Designing a nanobody against a bacterial DUF433 protein

The site on this bacterial DUF433 domain-containing protein posed a mixed chemical problem. Its helices and loops set acidic side chains beside hydrophobic ones, so a binder had to cover nonpolar surface while compensating any carboxylate it pulled out of water. All structures and effects described here are a model's predictions, plausible but unverified by experiment.

Target sequence: MTQDKLWERISVDPNICHGKPCFKGTRVMLSIVLDSLAEGATPAEILADYPTLKSEDIQAALVYASPVSGTPLPYGA

Starting nanobody: QLQLVESGGGLVQAGGSMRLSCAASKVISLYAMGWHRQAPGKQRELVAKIDIRGTYYADSVKGRFTISRDNTKNTVYLQMNSLKVEDTAVYYCAAESYDGDLYYWGQGTQVTVSS

Backbone model:
């Protein structure tokens, strides 16, 4: 996923998700997906329960959180 | 589909304690998890909720009840202390997706507090 494609999918608007990173056009925070993956959820399970998300959104969350990509980590509270 | 199974209910004397468990068939980090209760002749009410943002308690149970989770067991708990006769109800485990589109309910477990 390119960096331009990444930022098409993520919002950090203070009026949406209280300024936390969330998937653009949704109320779903990236942290929900990242925490679920870390606890053993599969992408298929996530997409079944969150049909407004696409597989590219899960990829974007992983790229956003990864220090290898050079993308900043999600800021705290 | 997410399946929720409550356990731990039963008969307890007023002033006593009881712990309810809710086992989930999938990872619970995807959901806001909660406990609701319905006493005879009353509407179902939210008792406690735990999600990524924190915990919430109904005023009637604050300081007496504690919700917690164990992600390694996909289980949510409700620790109920200082039980009152007014706490007598069927207790339901619930899961809500964060976008609000999906709701899952357990079958419920009876809690009876005798004086």
């Amino acid at each position: 996923m390119t960096q331009d494609k990444l930022w098409e999918r993520i919002s950090v608007d203070p009026n949406i998700c209280h300024g936390k990173p969330c998937f653009k056009g949704t109320r779903v925070m990236l942290s929900i997906v990242l925490d679920s993956l870390a606890e053993g959820a599969t992408p298929a399970e996530i997409l079944a329960d969150y049909p407004t998300l696409k597989s590219e959104d899960i990829q974007a969350a992983l790229v956003y959180a990864s220090p290898v990509s050079g993308t900043p980590l999600p800021y705290g509270a | 589909q997410l399946q929720l199974v409550e356990s731990g209910g039963g008969l307890v004397q007023a002033g006593g304690s009881m712990r309810l468990s809710c086992a989930a068939s999938k990872v619970i980090s995807l959901y806001a998890m909660g406990w609701h209760r319905q006493a005879p002749g009353k509407q179902r009410e939210l008792v406690a909720k735990i999600d990524i943002r924190g915990t919430y308690y109904a005023d009637s149970v604050k300081g007496r009840f504690t919700i917690s989770r164990d992600n390694t067991k996909n289980t949510v708990y409700l620790q109920m202390n200082s039980l009152k006769v007014e706490d007598t109800a069927v207790y339901y485990c619930a899961a809500e997706s964060y976008d609000g589109d999906l709701y899952y309910w357990g079958q419920g477990t009876q809690v009876t507090v005798s004086s």

Numbering runs sequentially along each chain, not by an antibody scheme. Every change was made in the nanobody, on the baseline, meaning the best design so far.

D99S shortened and neutralized a CDR3 aspartate that lay against target Tyr50. The predicted outcome was a large loss of affinity. No reliable binding pose emerged, so the aspartate's reach or charge may have helped position the loop.

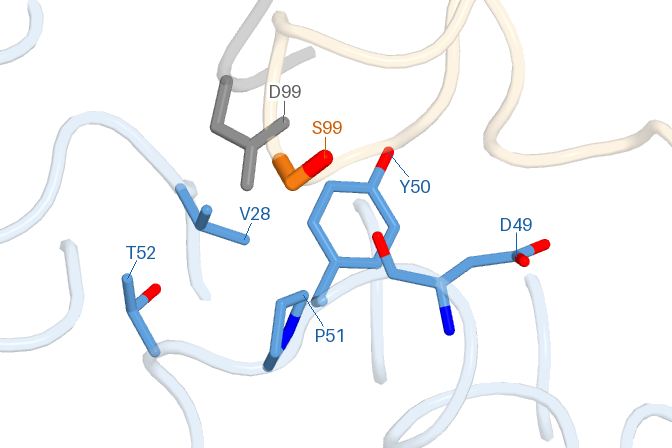
D99S overlaid on the baseline pose, with the old side chain gray, the new one orange, and target residues including Tyr50 blue. The close-ups each come from a single predicted structure, whose polar contacts are dashed; the text goes by what most predictions agree on, which may be fewer bonds.

Y98V replaced the neighboring tyrosine, which rested on target Ile32 and Tyr50 and made a backbone hydrogen bond to the latter. Predicted affinity decreased sharply. The complex became uncertain, perhaps because a short, branched valine could not span the surface the ring had covered.

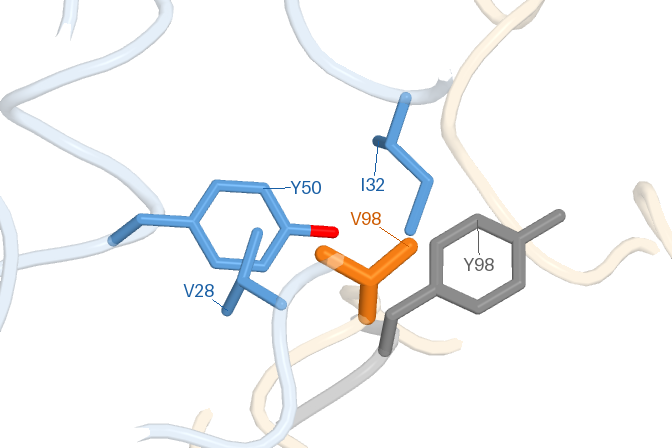
Y98V on the baseline pose, near target Ile32 and Tyr50.

I52S put a small polar residue in CDR2, where isoleucine contacted target Met29 and Ile32. Engagement with the target likely intensified, and this variant became the baseline. Serine only grazed those residues, but binder Val27 gained packing against target Ser36, and binder Tyr104 against target Asp49. The nanobody may have settled differently once the isoleucine was gone.

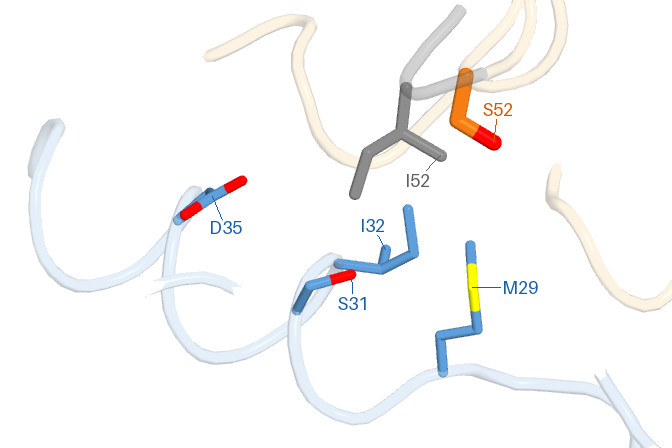
I52S beside target Met29 and Ile32.

S97F introduced a ring where a CDR3 serine met target Tyr50. The prediction was a steep loss of affinity. The model could not place this variant with confidence, suggesting too little room for a rigid phenyl group.

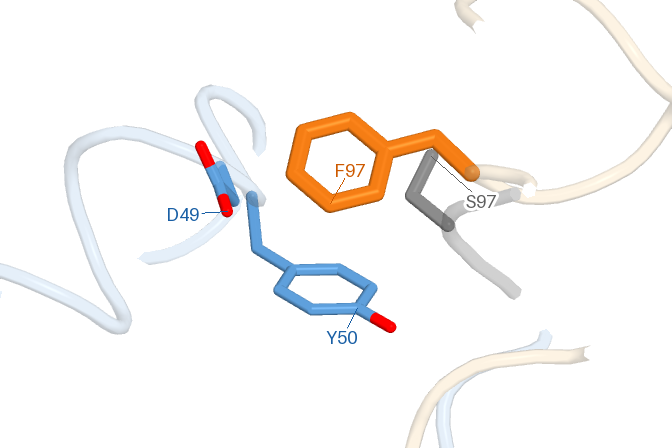
S97F on the baseline pose, near target Asp49 and Tyr50.

Y31F removed the hydroxyl from a CDR1 tyrosine that touched and hydrogen bonded to target Asp49. Computed affinity fell heavily. No dependable pose remained although the ring was kept, which pointed to the hydroxyl as an important partner for the carboxylate.

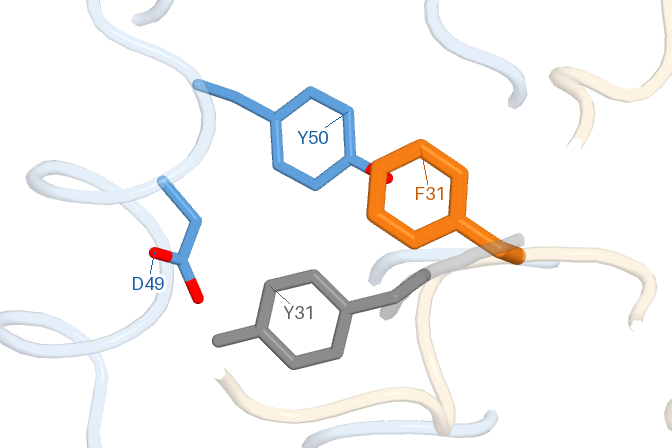
Y31F beside target Asp49 and Tyr50.

Y104H exchanged a CDR3 tyrosine that also leaned on and hydrogen bonded to target Asp49. Engagement likely faded substantially, and the binding geometry was unresolved. Histidine can donate a hydrogen bond, but its shorter reach probably did not suit this position.

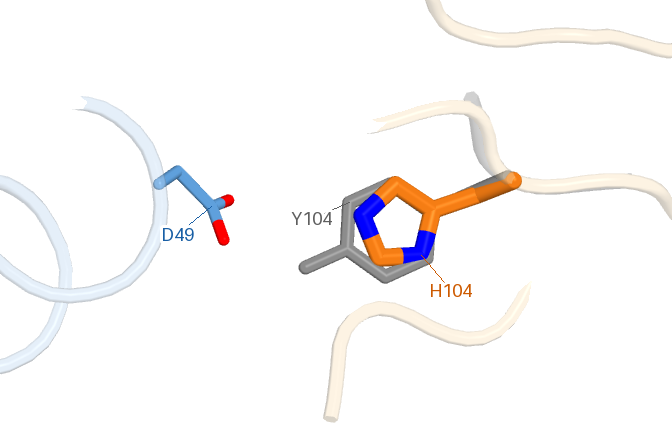
Y104H on the baseline pose, near target Asp49.

K26Q neutralized a CDR1 lysine that had formed a salt bridge with target Asp49 at the start, but now only brushed target Glu45. A large loss of affinity was predicted, with no convincing pose. So faint a contact hardly explained this, though longer-range attraction to the acidic surface might.

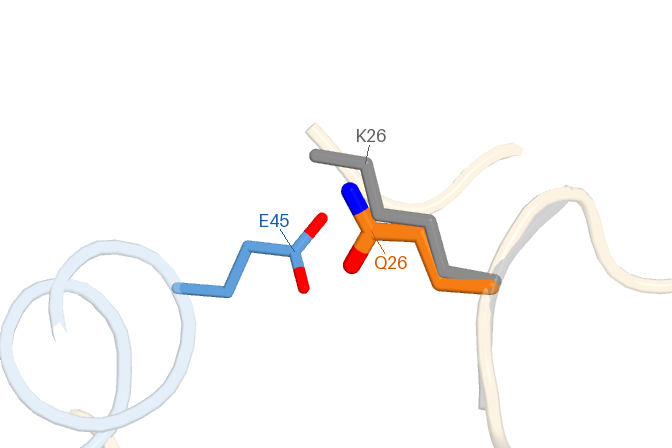
K26Q on the baseline pose, near target Glu45.

L102D placed a carboxylate where a CDR3 leucine rested against target Asp49. Modelled affinity decreased greatly. The variant found no settled position, plausibly because the neighboring acids repelled each other.

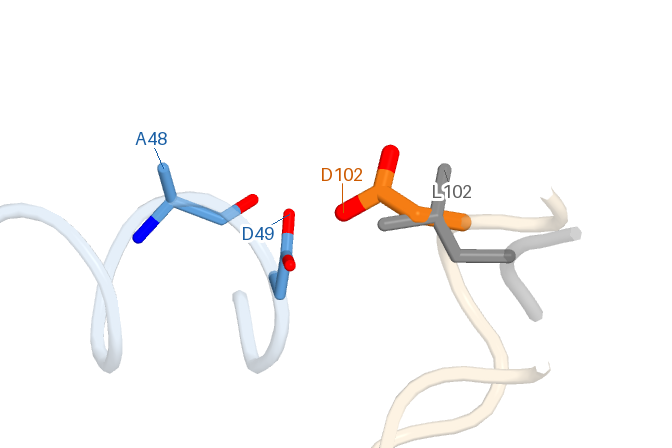
L102D on the baseline pose, near target Ala48 and Asp49.

L102R replaced that same leucine beside target Asp49 with a positive residue. Engagement likely strengthened, and the change joined I52S in the baseline. Arg102 formed a salt bridge with target Asp49, hydrogen bonded to the backbone of Ala48, and lay along Asp49 and Pro51. Binder Asp101 also reached that proline. Arginine apparently preserved leucine's packing while adding polar groups that complemented the site.

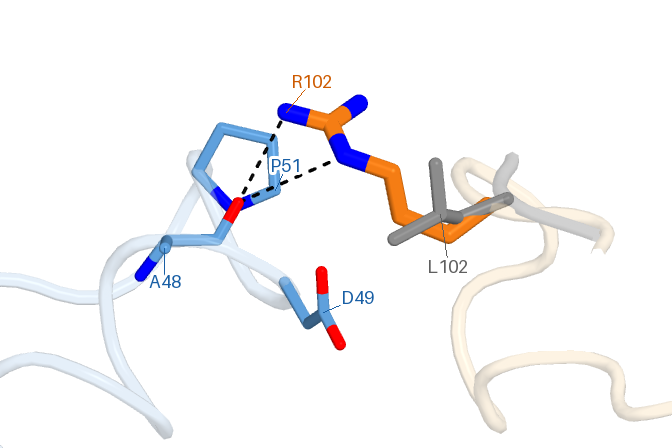
L102R beside target Ala48, Asp49 and Pro51.

V27H enlarged a CDR1 valine nestled against target Ser36, Glu39 and Ala41. The predicted result was a major loss of affinity. Histidine contacted target Gly40 and Ala41 instead, while binder Leu30 lost target Ile46, and binder Asp101 and Arg102 lost target Pro51. A poor local fit seemed to spread across the interface.

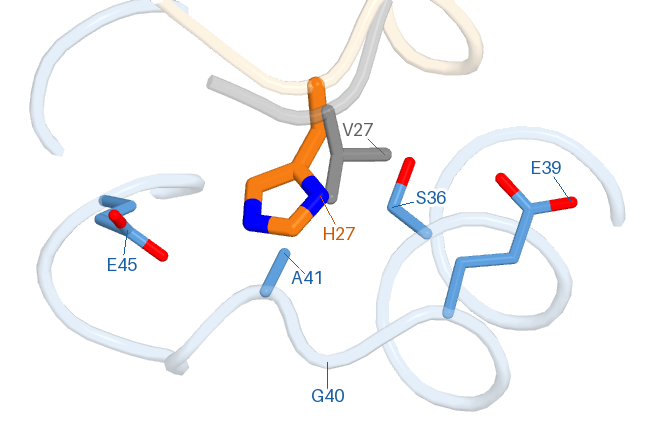
V27H beside target Ser36, Glu39, Gly40 and Ala41.

V27L offered that same target patch a longer aliphatic side chain. Expected affinity dropped sharply, and no trustworthy pose was found. Together with the histidine result, this suggested that valine's compact shape mattered beyond hydrophobicity alone.

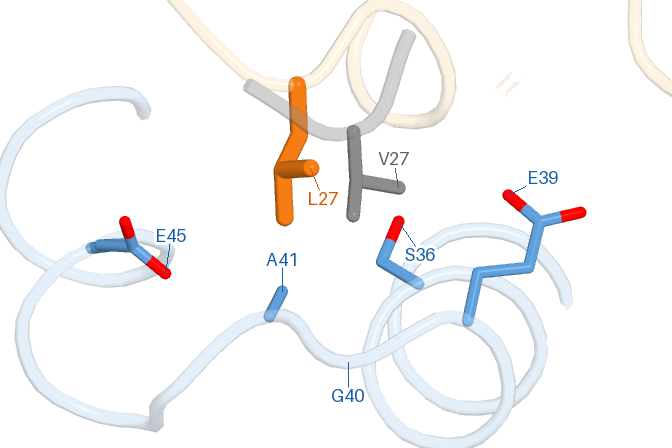
V27L beside target Ser36, Glu39 and Ala41.

K26Y substituted an aromatic residue for the lysine skimming target Glu45. Engagement likely weakened considerably. Tyrosine nevertheless packed against Glu45 and hydrogen bonded to target Asp49, so the contacts did not explain the decline. As with glutamine, the missing positive charge was a possible cause.

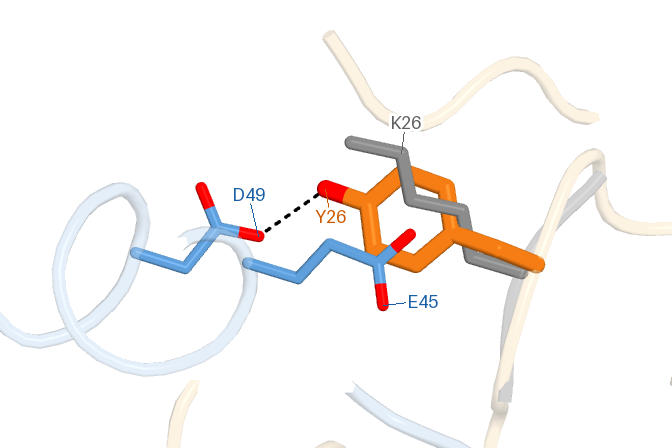
K26Y beside target Glu45 and Asp49.

Y31N put a short amide in place of the CDR1 tyrosine bonded to target Asp49. The model predicted a large loss of affinity and gave no reliable arrangement. Since phenylalanine had also fared poorly, the position probably needed both a hydrogen bond donor and the ring that held it within reach.

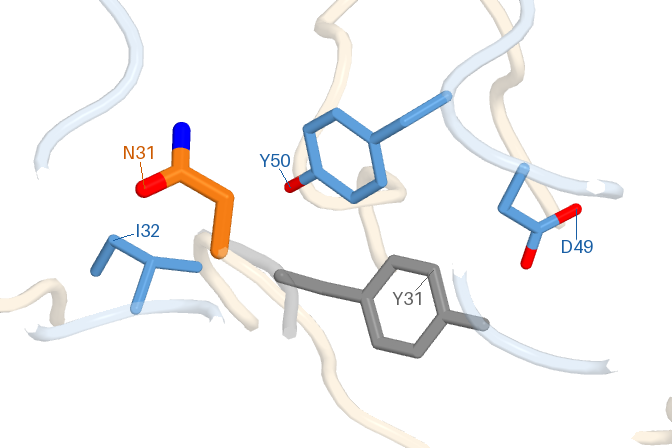
Y31N on the baseline pose, near target Asp49 and Tyr50.

S52W/S97L enlarged Ser52, which scarcely met target Met29 and Ile32, and Ser97, which contacted target Tyr50. Predicted affinity was roughly maintained, and neither change was carried forward. Trp52 reached target His18, Lys20 and Met29, while Leu97 covered target Asp49 and Tyr50. Binder Lys26 regained its salt bridge, but binder Asp101 left target Pro51. Binder Arg102 shifted its hydrogen bond from the backbone of target Ala48 to that of Asp49 and lost its packing there. Gains and losses may have cancelled, though neither change was tested alone.

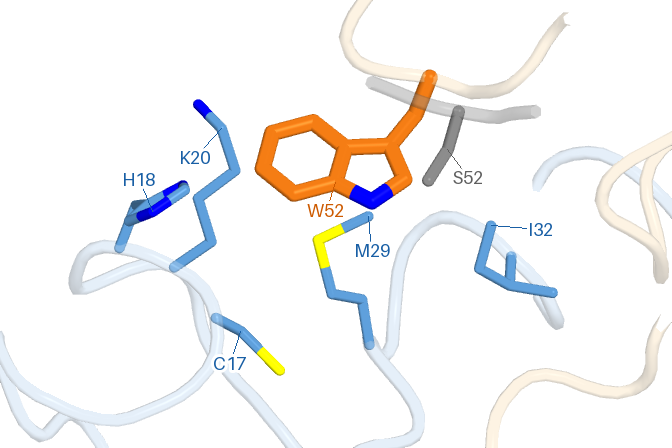
S52W beside target His18, Lys20 and Met29.

K26R/S97D kept a positive charge where lysine grazed target Glu45 and added a negative one where serine touched target Tyr50. Engagement likely faded severely, with no credible pose. Repulsion between Asp97 and target Asp49 was a reasonable suspect, but the arginine could also have contributed.

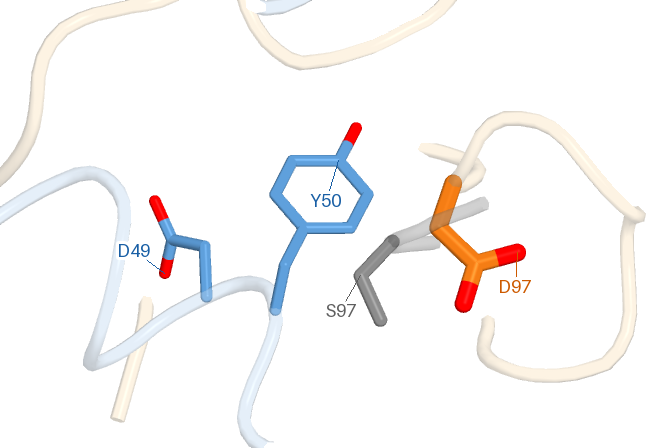
S97D beside target Asp49 and Tyr50.

D99I replaced the aspartate that lay against target Tyr50 and by now made a backbone hydrogen bond to target Arg27. The computed outcome was a large loss of affinity. Isoleucine contacted target Tyr50 and Pro51, but the hydrogen bond disappeared. With serine also disfavored, the carboxylate itself appeared useful, perhaps in shaping the loop.

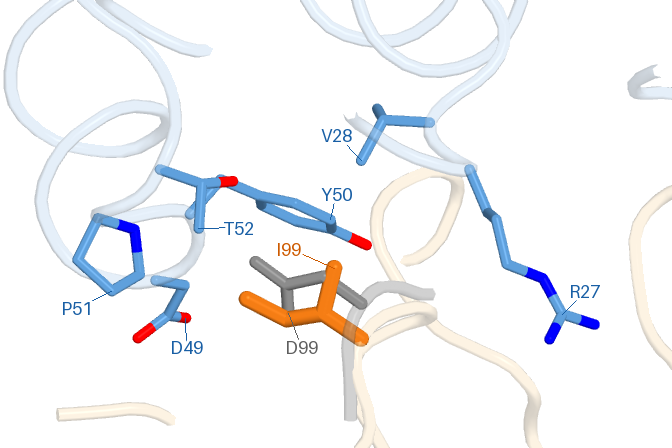
D99I beside target Arg27, Tyr50 and Pro51.

Y98L exchanged the tyrosine spanning target Ile32 and Tyr50 for leucine. Predicted affinity decreased steeply, and the docking became uncertain. Leucine's extra length over valine was apparently no substitute for a broad, flat ring.

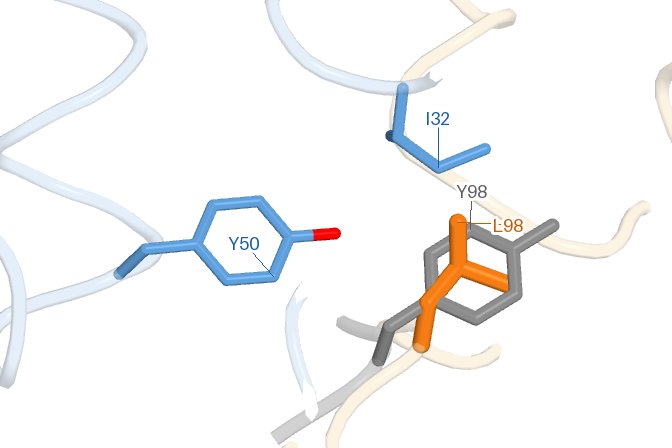
Y98L on the baseline pose, near target Ile32 and Tyr50.

S97T/D101S added a methyl group to the serine against target Tyr50 and neutralized the aspartate against target Pro51. Engagement likely intensified, and both changes entered the baseline. Thr97 contacted target Asp49 as well as Tyr50, while Ser101 stayed on the proline. Binder Lys26 settled against target Glu45, and binder Asp99 gained packing with target Val28 and a hydrogen bond to target Thr52, although binder Arg102 lost its salt bridge. A snugger fit, less negative charge near an acidic surface, or both could have been responsible.

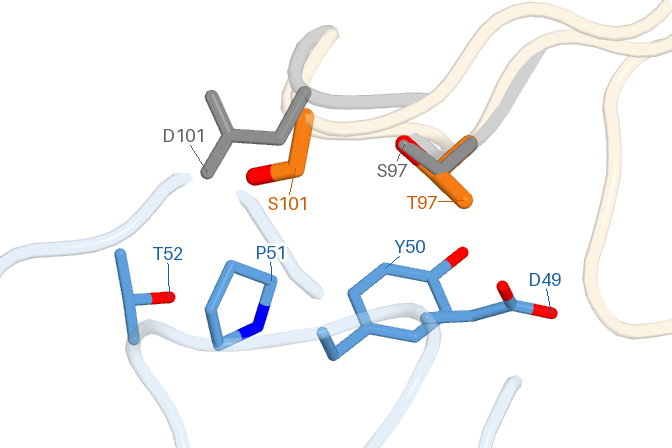
S97T/D101S beside target Asp49, Tyr50, Pro51 and Thr52.

S29N/Y98W altered a CDR1 serine hydrogen bonded to target Glu39, along with the tyrosine that touched target Ile32 and made a backbone bond to Tyr50. The predicted outcome was a large loss of affinity. Asn29 lost the hydrogen bond and only skimmed target Ile32, Asp35, Ser36 and Glu39. Trp98 kept the backbone bond and lay against target Ile32 and Tyr50. That cast suspicion on asparagine, although the effects could not be separated.

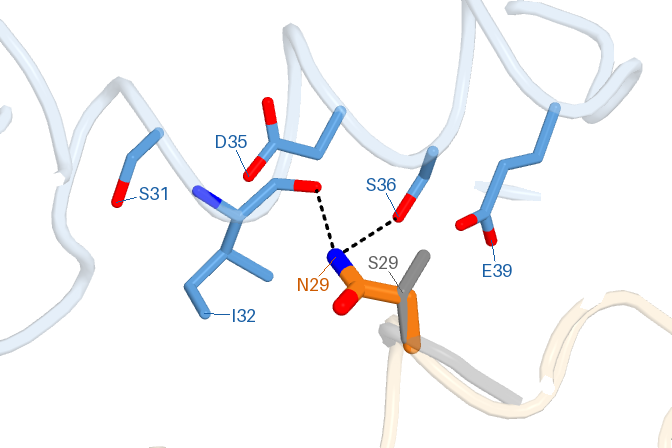
S29N beside target Ile32, Asp35, Ser36 and Glu39.

The best design overall carried I52S/S97T/D101S/L102R. It had a confidently modelled interface and was predicted to bind far better than the start.

Final sequence: QLQLVESGGGLVQAGGSMRLSCAASKVISLYAMGWHRQAPGKQRELVAKIDSRGTYYADSVKGRFTISRDNTKNTVYLQMNSLKVEDTAVYYCAAETYDGSRYYWGQGTQVTVSS

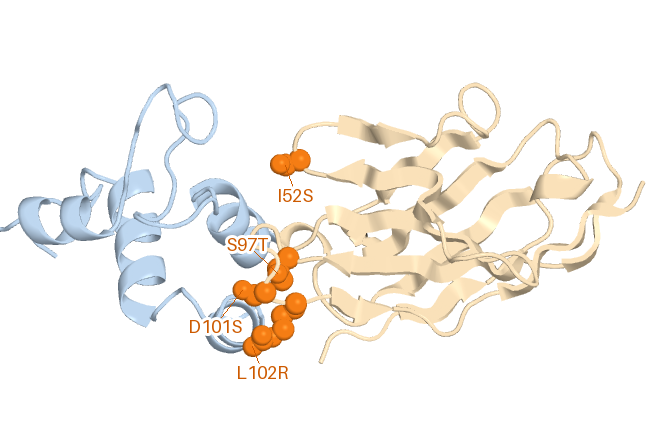
The final complex, with the target pale blue, the binder pale orange and the side chains changed by I52S/S97T/D101S/L102R as orange spheres.

Taken together, the predictions favored a binder that gathered CDR1 and CDR3 around target Asp49 and Tyr50. The aspartate was best served by hydrogen bonds from binder Tyr31 and Tyr104, with positive side chains nearby at Lys26 and Arg102. Around target Tyr50, the preferred binder residues were an aromatic Tyr98, an acidic Asp99 and a modestly sized Thr97, the last tested only alongside a neutral Ser101. Binder Leu30 also packed there but was never varied. Near target Glu39, the model favored the binder's compact Val27 and probably its hydrogen-bonding Ser29, while binder position 52 needed little direct contact.

The predictions argued against adding acids near target Asp49, removing the charge at binder position 26, enlarging Val27, putting a phenyl ring at position 97, or trimming the binder's interface tyrosines. Extra contacts alone were a poor guide, and the favored side chains seemed to be those that matched the site in both shape and charge.